Scientist: This site on ureidoglycolate hydrolase from Bacillota is mostly loops, with hydrophobic side chains lying beside charged ones. How does a small helical binder cover the first kind while finding partners for the second?

The target sequence is MREIQVQKLTKDNFGKYGEFLDLLDESELKKKSIFQEGFFADVVALEFNQGNQPTISVCHVKKQSDNIISFLEAHQYACEGLLPLDGDVIIFVGIMDRDFRTESIEAFYVPKGTFVKLNPLIVHGTQYPVDKEDVHIVCILPGRTFKNDMLSRRLETGEQIRITRGCKK

The starting binder, 66 residues long, is GSLSELEFRILIARAKNYGATPDESRALDAELRAFVDANADELSDDQLYERARARVQEVIAVLKRR

The two are predicted to dock like this:
Amino acid sequence: MREIQVQKLTKDNFGKYGEFLDLLDESELKKKSIFQEGFFADVVALEFNQGNQPTISVCHVKKQSDNIISFLEAHQYACEGLLPLDGDVIIFVGIMDRDFRTESIEAFYVPKGTFVKLNPLIVHGTQYPVDKEDVHIVCILPGRTFKNDMLSRRLETGEQIRITRGCKK
Amino acid sequence: GSLSELEFRILIARAKNYGATPDESRALDAELRAFVDANADELSDDQLYERARARVQEVIAVLKRR
């Protein structure tokens, strides 16, 4: 089984997949907002190309003994916003290919309170709690995305990927 | 052969992810469509896709250097 290690989010390593922003770090918020105290406007923008009504969904994920990637998804007409509410998670992302090839898949540590924007067609899937037994993640997409804009692939057992935590240096 | 609209979107999204501007993306899309049209009788769907993907990888290499 192929293994990938969890990486820390940096602008250099995540930029091809999207953006991230610690919503609790006011020094970072100030870089994005025209307002500098108490209110920080427009700090992340999500572009929706179809269905312009934003919706909020909640992913409730449970800690697993082994973090296995087995199901891939992507959305072609919208960015996706993700925000871990109550614990840190690991996410995976990849560059879309016609055949949903998995060679580009990478994994990243996302702290609680860090907002993640995924570009359209970025391959992703579920999230994996780091420490807590379960975590709730806000997911922001246009309405009806899961009915109208869901590209997906289930990996066969020989194709599955294990995510290892990045302390094996 | 031919490519689907989804296949064109996937190819263009790859360039955008590495920093292609809207103008550059539009130009690349036109280039890929012209290539597919010019070679539809000679190349299979898979051959068209692999050639288009290779061209996009060339564009990405340039984008990474700037």
């Amino acid at each position: 089984m192929r293994e990938i290690q969890v990486q820390k989010l940096t602008k250099d390593n995540f930029g091809k997949y999207g953006e991230f922003l610690d919503l609790l770090d006011e020094s970072e918020l100030k870089k994005k907002s025209i307002f500098q105290e108490g209110f920080f406007a427009d700090v992340v923008a999500l572009e929706f190309n179809q269905g312009n009504q934003p919706t909020i969904s909640v992913c409730h994920v449970k800690k697993q003994s082994d973090n296995i990637i087995s199901f891939l998804e992507a959305h072609q007409y919208a960015c996706e916003g993700l925000l871990p509410l109550d614990g840190d998670v690991i996410i995976f992302v990849g560059i879309m290919d016609r055949d949903f090839r998995t060679e580009s898949i990478e994994a990243f540590y996302v702290p609680k309170g860090t907002f993640v924007k995924l570009n359209p067609l970025i391959v992703h899937g579920t999230q994996y709690p780091v420490d807590k037994e379960d975590v709730h993640i806000v997911c922001i997409l246009p309405g009806r995305t899961f009915k109208n804009d869901m590209l997906s692939r289930r990996l066969e057992t020989g194709e599955q990927i294990r995510i290892t935590r990045g302390c094996k240096k | 052969g031919s490519l689907s609209e989804l296949e064109f979107r996937i190819l263009i999204a790859r360039a955008k992810n590495y920093g292609a501007t809207p103008d550059e993306s539009r130009a690349l899309d036109a280039e890929l469509r012209a290539f597919v049209d010019a070679n539809a009788d000679e190349l299979s769907d898979d051959q068209l896709y692999e050639r288009a993907r290779a061209r996009v990888q060339e564009v990405i290499a340039v984008l990474k250097r700037r």

Colleague: Its first helix lies against the target's Ile95, Met96, Leu121 and Leu151 and reaches Lys16, while its third faces the target's Asp97, Arg98 and Arg101. All structures and outcomes here are computed, with binding judged from modelled interfaces rather than measured. Each variant is compared with its parent, the best design so far.

Scientist: What happens on changing the binder's asparagine 17 to serine? The asparagine rests against the target's Lys16.

Colleague: The variant ranks higher and becomes the parent. Ser17 keeps that contact and adds a hydrogen bond to the lysine's backbone. The shorter side chain may simply fit more easily there.

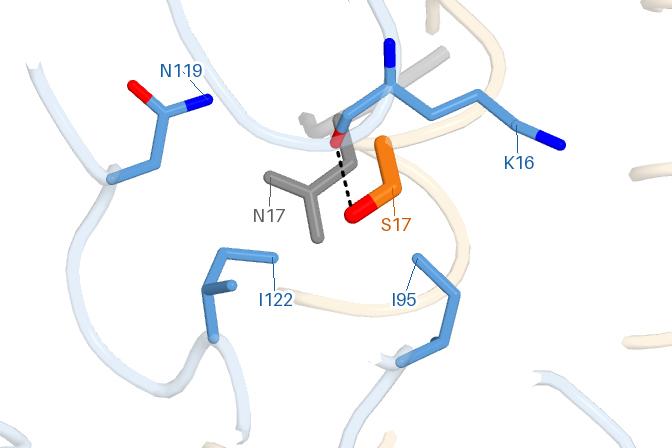
Asparagine 17 to serine near target Lys16 and Ile95, with the old side chain gray, the new one orange and target residues blue. Each close-up shows one of several predicted models, with close polar atoms joined by dashes; the text goes by what most predictions agree on, which may be fewer bonds.

Scientist: Leu6, in the first helix, touches the target's Leu151. What about leucine 6 to phenylalanine?

Colleague: It ranks far lower. The ring reaches target Gln76 as well as Leu151, but binder Arg9 leaves target Tyr77, and binder Ala13 leaves target Leu121. The added bulk probably nudges the helix out of position.

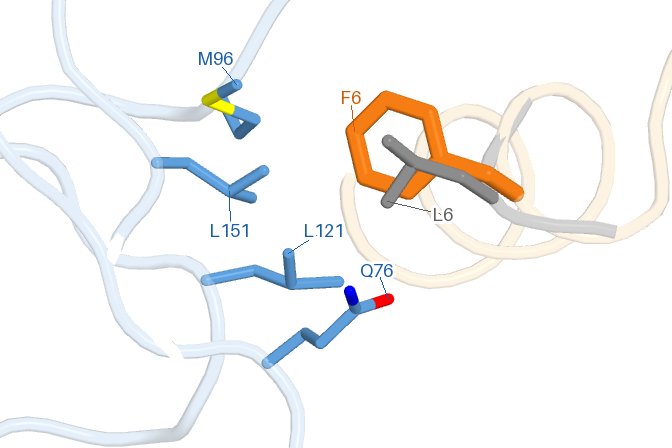
Leucine 6 to phenylalanine beside target Gln76 and Leu151.

Scientist: In the third helix, Asp46 forms a salt bridge with the target's Arg98. How does aspartate 46 to serine fare?

Colleague: That is predicted to impair binding. Ser46 only grazes the arginine. A short, neutral side chain cannot replace the charge pairing, which likely explains the loss.

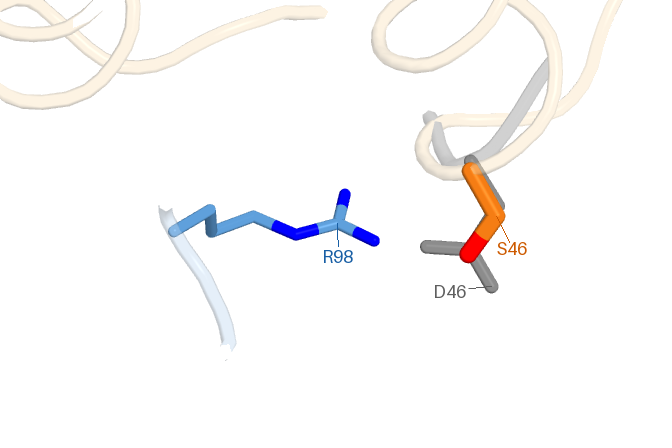
Aspartate 46 to serine beside target Arg98.

Scientist: And isoleucine 10 to threonine? Ile10 nestles among the target's Met96, Asp97 and Leu121.

Colleague: Predicted binding is much weaker. Thr10 still meets Met96 and Asp97 but no longer reaches Leu121. Threonine is branched like isoleucine, yet smaller and polar, so it presumably covers this hydrophobic patch poorly.

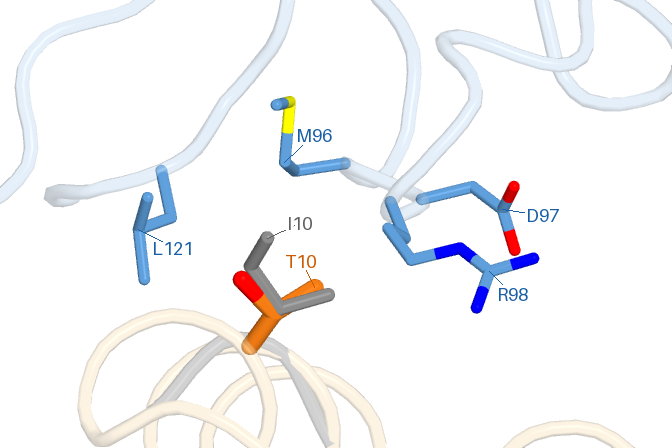
Isoleucine 10 to threonine among target Met96, Asp97, Arg98 and Leu121.

Scientist: Suppose we combine leucine 6 to isoleucine with tyrosine 18 to isoleucine. The old residues touch the target's Leu151 and Lys16, respectively.

Colleague: The pair ranks well below the parent. Ile6 trades Leu151 for target Gln76, and Ile18 only brushes target Lys16 and Ile95. Contacts at both ends of this stretch suffer, so either mutation could be responsible.

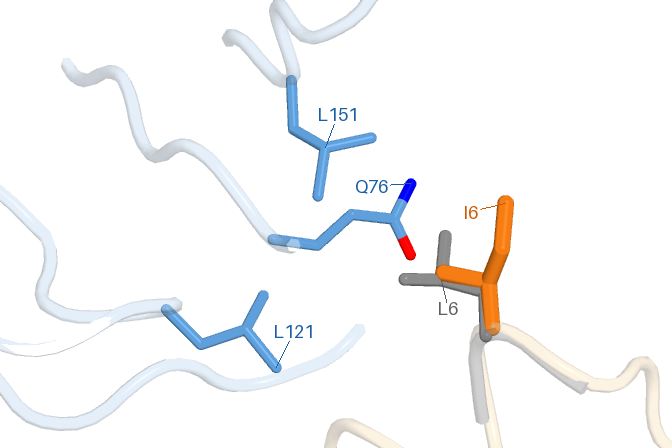
Leucine 6 to isoleucine near target Gln76, Leu121 and Leu151.

Scientist: What about isoleucine 10 to tyrosine with glutamate 50 to tryptophan? Ile10 sits on the target's Met96 patch, and Glu50 pairs with target Arg101, though it also lies near the like-charged target Asp99.

Colleague: Together they are predicted to impair binding severely. The binder has no reliable placement, so I can't describe new contacts. Crowding at position 10 and a lost salt bridge at 50 are both plausible causes.

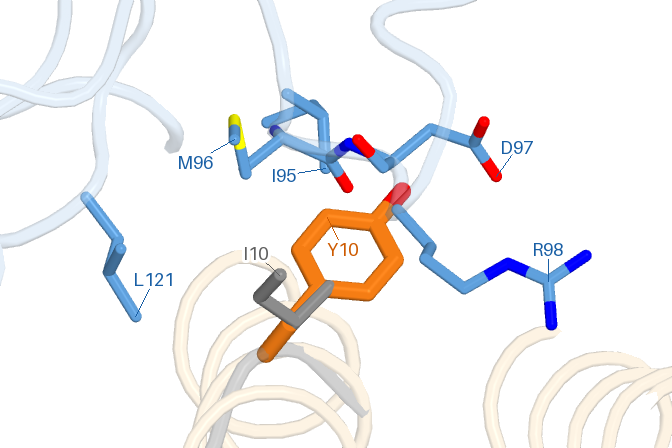
Isoleucine 10 to tyrosine, overlaid on the parent's pose, near target Met96, Asp97 and Leu121.

Scientist: Take serine 17 to threonine plus arginine 53 to tyrosine. Ser17 bonds to the target's Lys16 backbone. In the parent, Arg53 bridges to target Asp97 and Glu103 while lying against target Arg101.

Colleague: This variant ranks far lower. Thr17 touches Lys16 and target Ile95 without the backbone bond. Tyr53 stays against Arg101 and hydrogen-bonds to Glu103, but the salt bridges are gone. Losing that positive charge may matter, though the threonine could contribute too.

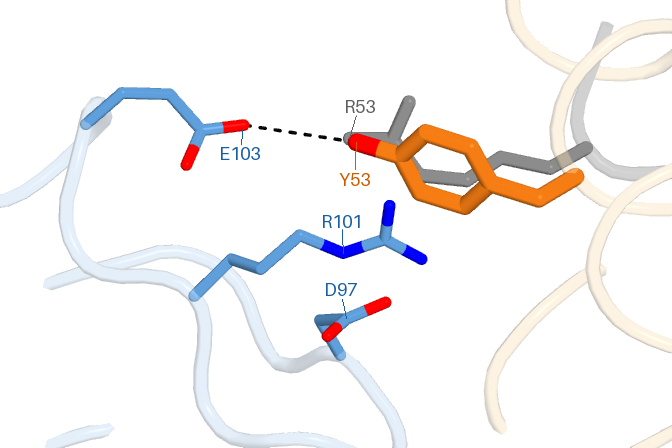
Arginine 53 to tyrosine among target Asp97, Arg101 and Glu103.

Scientist: Glu7 forms a salt bridge with the target's Arg98, as Glu50 does with its Arg101. What comes of glutamate 7 to lysine together with glutamate 50 to arginine?

Colleague: Predicted binding falls sharply, and the model cannot settle on a docked arrangement. Both mutations would put positive charge opposite a target arginine. Repulsion is a natural explanation, although their shares can't be separated.

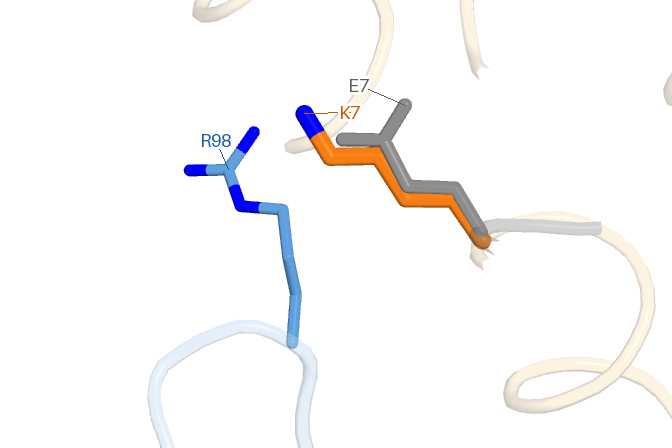
Glutamate 7 to lysine, overlaid on the parent's pose, beside target Arg98.

Scientist: Back at the contact with the target's Leu151, what does leucine 6 to glutamine do?

Colleague: The ranking hardly moves, and the parent stays. Gln6 still lies against Leu151. This suggests that a flexible side chain of about leucine's size is enough, even with a polar tip.

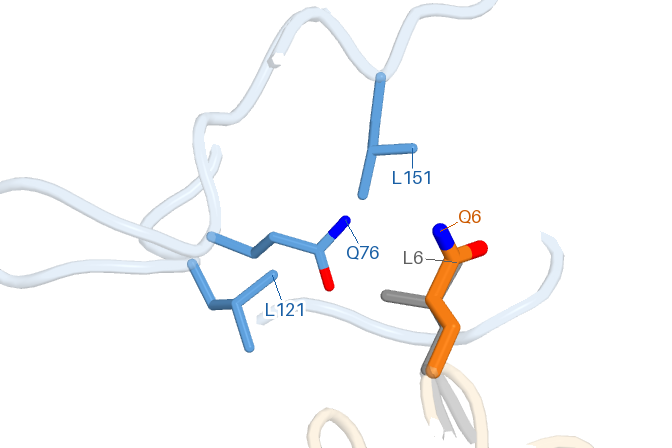
Leucine 6 to glutamine near target Gln76, Leu121 and Leu151.

Scientist: And serine 17 to alanine, removing the hydroxyl from the residue that bonds to the target's Lys16 backbone?

Colleague: It ranks about level with the parent, which is kept. Ala17 touches target Lys16 and Ile95 without that hydrogen bond. The bond therefore seems dispensable, and small size may account for serine's earlier advantage.

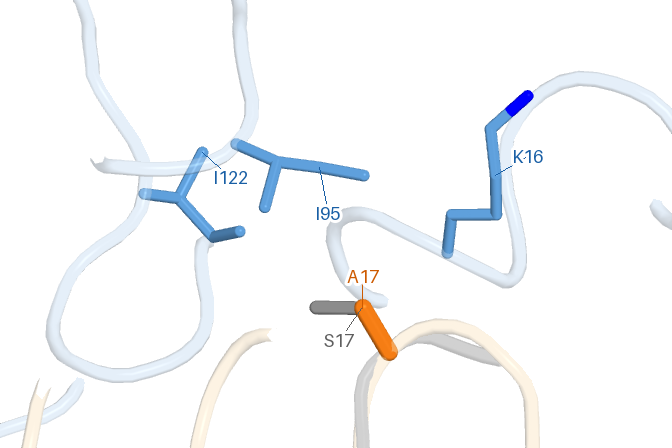
Serine 17 to alanine near target Lys16, Ile95 and Ile122.

Scientist: What about glutamate 50 to tryptophan alone, at the salt bridge with the target's Arg101?

Colleague: It ranks far lower, with no dependable model of the complex. So this mutation is damaging enough without tyrosine at position 10. The cause could be the missing charge, the large ring or both.

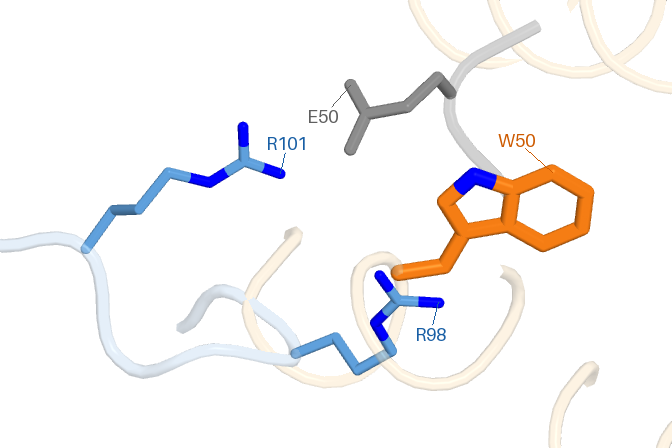
Glutamate 50 to tryptophan, overlaid on the parent's pose, near target Arg98 and Arg101.

Scientist: Arg14 leans on the target's Ile95 and hydrogen-bonds to its Met96 backbone, while Ser17 bonds to its Lys16 backbone. How do arginine 14 to glutamine and serine 17 to asparagine fare together?

Colleague: Predicted binding is essentially unchanged, so neither is carried forward. Gln14 preserves the arginine's contacts, and Asn17 touches Lys16 and Ile95 without the backbone bond. Position 14 apparently needs no charge, though opposing effects of the two mutations could be cancelling.

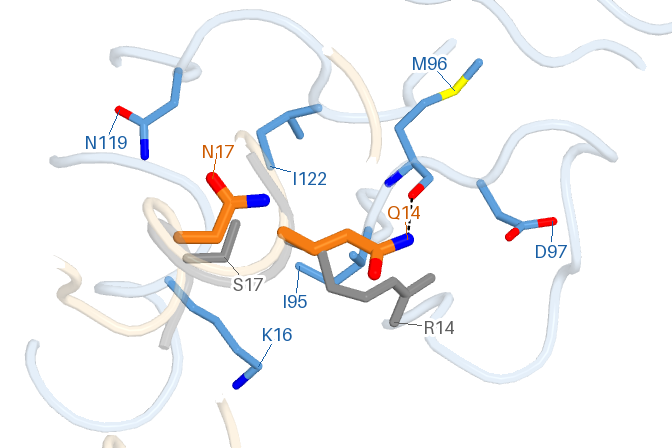
Serine 17 to asparagine and arginine 14 to glutamine near target Lys16, Ile95 and Met96.

Scientist: Consider glutamate 7 to glutamine with alanine 13 to leucine. Glu7 pairs with the target's Arg98, and Ala13 touches its Leu121.

Colleague: The combination ranks lower. Gln7 stays against Arg98 but loses the salt bridge. Leu13 touches Leu121, while binder Ile10 loses its contact there and binder Arg9 leaves target Tyr77. The leucine may prop the helix away, but the lost charge is an equally reasonable explanation.

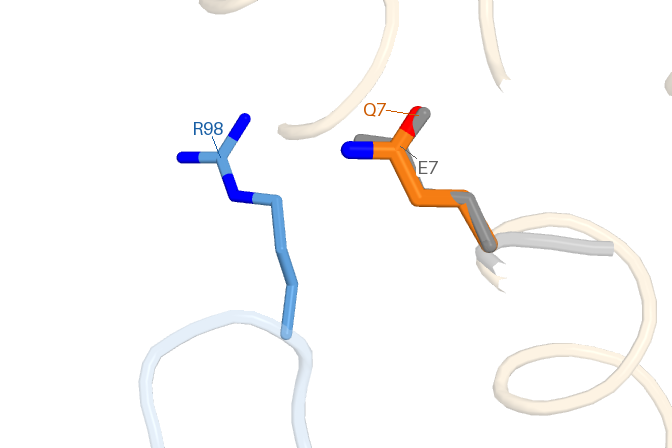
Glutamate 7 to glutamine beside target Arg98.

Scientist: And isoleucine 10 to glutamine with glutamate 50 to glutamine? Those residues meet the target's Met96 patch and Arg101, respectively.

Colleague: A large loss of binding is predicted, and the binder's position becomes uncertain. An amide probably substitutes poorly for a hydrophobic side chain or for a charged one, but this variant can't tell us which matters more.

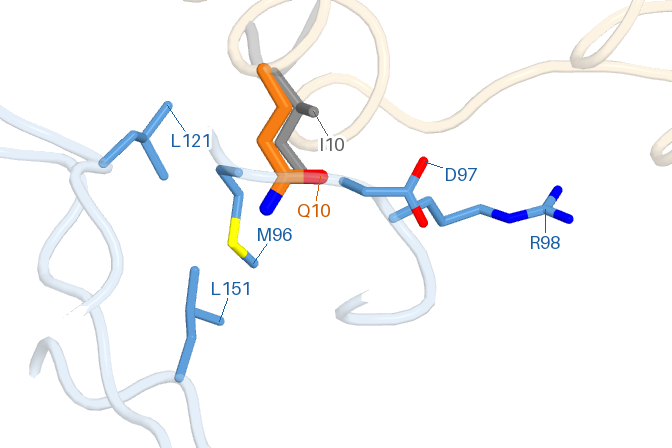
Isoleucine 10 to glutamine, overlaid on the parent's pose, near target Met96, Asp97 and Leu121.

Scientist: How does leucine 6 to tyrosine work out at the contact with the target's Leu151?

Colleague: It ranks far below the parent. Like phenylalanine, Tyr6 touches target Gln76 and Leu151, while binder Arg9 and Ala13 lose target Tyr77 and Leu121. The repeated pattern suggests that an aromatic ring here displaces the helix.

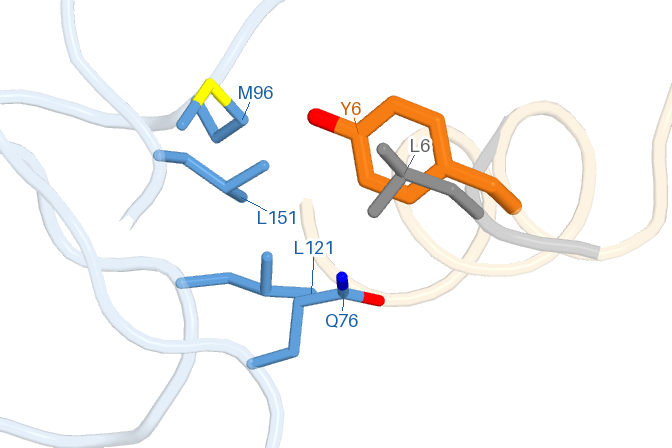
Leucine 6 to tyrosine beside target Gln76 and Leu151.

Scientist: Tyr49, in the third helix, lies along the target's Arg98 and hydrogen-bonds to that residue's backbone and to target Asp97. What about tyrosine 49 to tryptophan?

Colleague: There is little change in rank, so the parent stands. Trp49 keeps the Arg98 contact without the hydrogen bonds, and binder Arg14 gains a salt bridge to Asp97. Aromatic contact may be sufficient, or the new bridge may compensate.

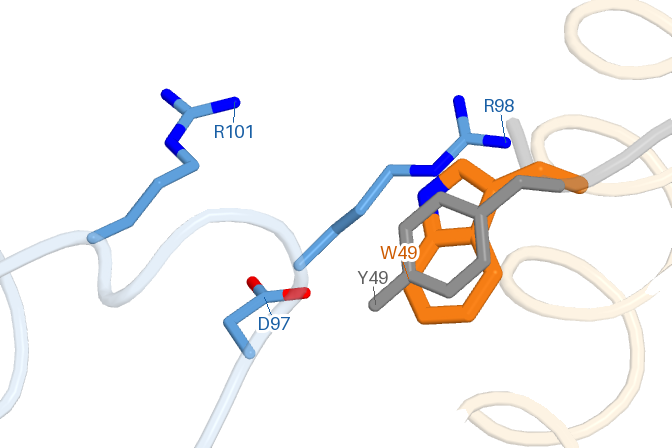
Tyrosine 49 to tryptophan near target Asp97, Arg98 and Arg101.

Scientist: Asp46 and Glu50 pair with the target's Arg98 and Arg101. What follows from aspartate 46 to glycine plus glutamate 50 to aspartate?

Colleague: They are predicted to impair binding. Gly46 scarcely reaches Arg98, Asp50 finds no lasting partner, and binder Tyr49 loses its bond to target Asp97. Aspartate seems too short at 50, although losing the acid at 46 was already costly alone.

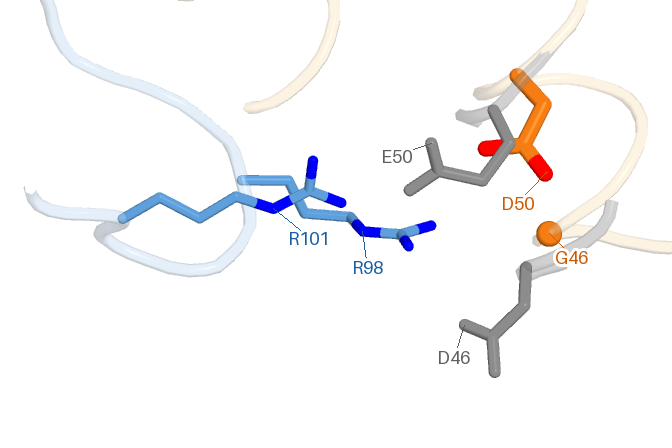
Glutamate 50 to aspartate and aspartate 46 to glycine near target Arg98 and Arg101.

Scientist: What about alanine 13 to serine with arginine 14 to glutamine? Ala13 touches the target's Leu121, and Arg14 meets its Ile95 and Met96 backbone.

Colleague: This pair is predicted to improve binding and becomes the parent. Ser13 and Gln14 keep those same contacts, while binder Arg53 loses its bridge to target Glu103, so the contacts don't explain the gain. Neither mutation appears alone, and neither can take the credit.

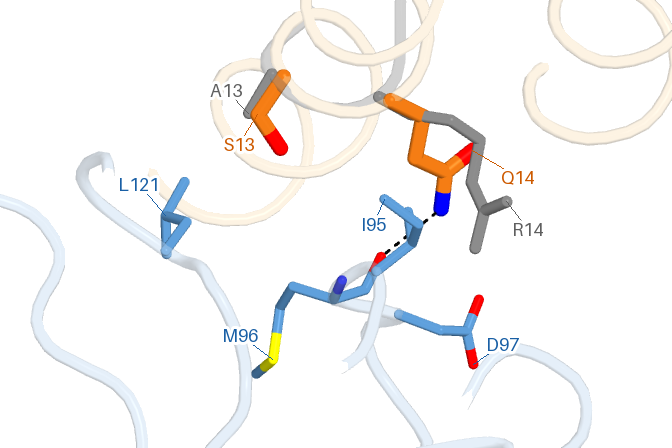
Arginine 14 to glutamine and alanine 13 to serine near target Ile95, Met96 and Leu121.

Scientist: On that parent, how do isoleucine 10 to tyrosine and tyrosine 49 to leucine fare? Ile10 touches the target's Met96, Asp97 and Leu121, and Tyr49 its Asp97 and Arg98.

Colleague: The variant ranks much lower and yields no trustworthy binding geometry. A ring might crowd position 10, while leucine at 49 offers neither an aromatic face nor a hydroxyl. Either could be to blame.

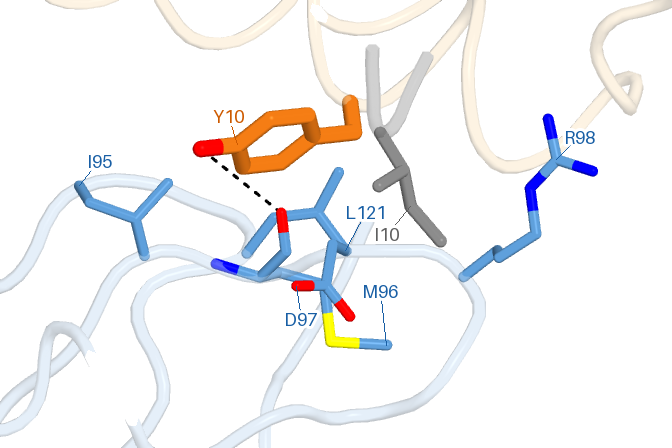
Isoleucine 10 to tyrosine near target Met96, Asp97 and Leu121.

Scientist: Which design is best overall?

Colleague: The one carrying asparagine 17 to serine, alanine 13 to serine and arginine 14 to glutamine. It ranks far higher than the start, and its interface is predicted with confidence.

Its sequence is GSLSELEFRILISQAKSYGATPDESRALDAELRAFVDANADELSDDQLYERARARVQEVIAVLKRR

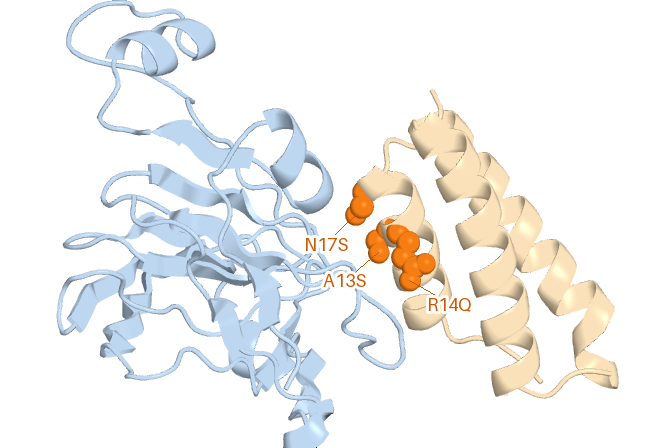
The final complex, with the target pale blue, the binder pale orange and side chains that differ from the start as orange spheres.

Scientist: So what does this target want from a binder?

Colleague: On the first helix, the predictions favor hydrophobic Ile10 against the target's Met96 and Leu121, and leucine or glutamine at 6 against its Leu151. They favor a small residue at 17 beside target Lys16, and Ser13 with Gln14 as a pair.

Across the charged loop, they favor acids facing the target's arginines: Asp46 for Arg98 and the longer Glu50 for Arg101. Position 49 accepts tyrosine or tryptophan against Arg98. Binder Glu7, Tyr18 and Arg53 also look worth keeping, though they change only in paired mutations.

The predictions argue against aromatic rings at 6, polar or bulky replacements at 10, and removing or reversing the charges opposite those arginines.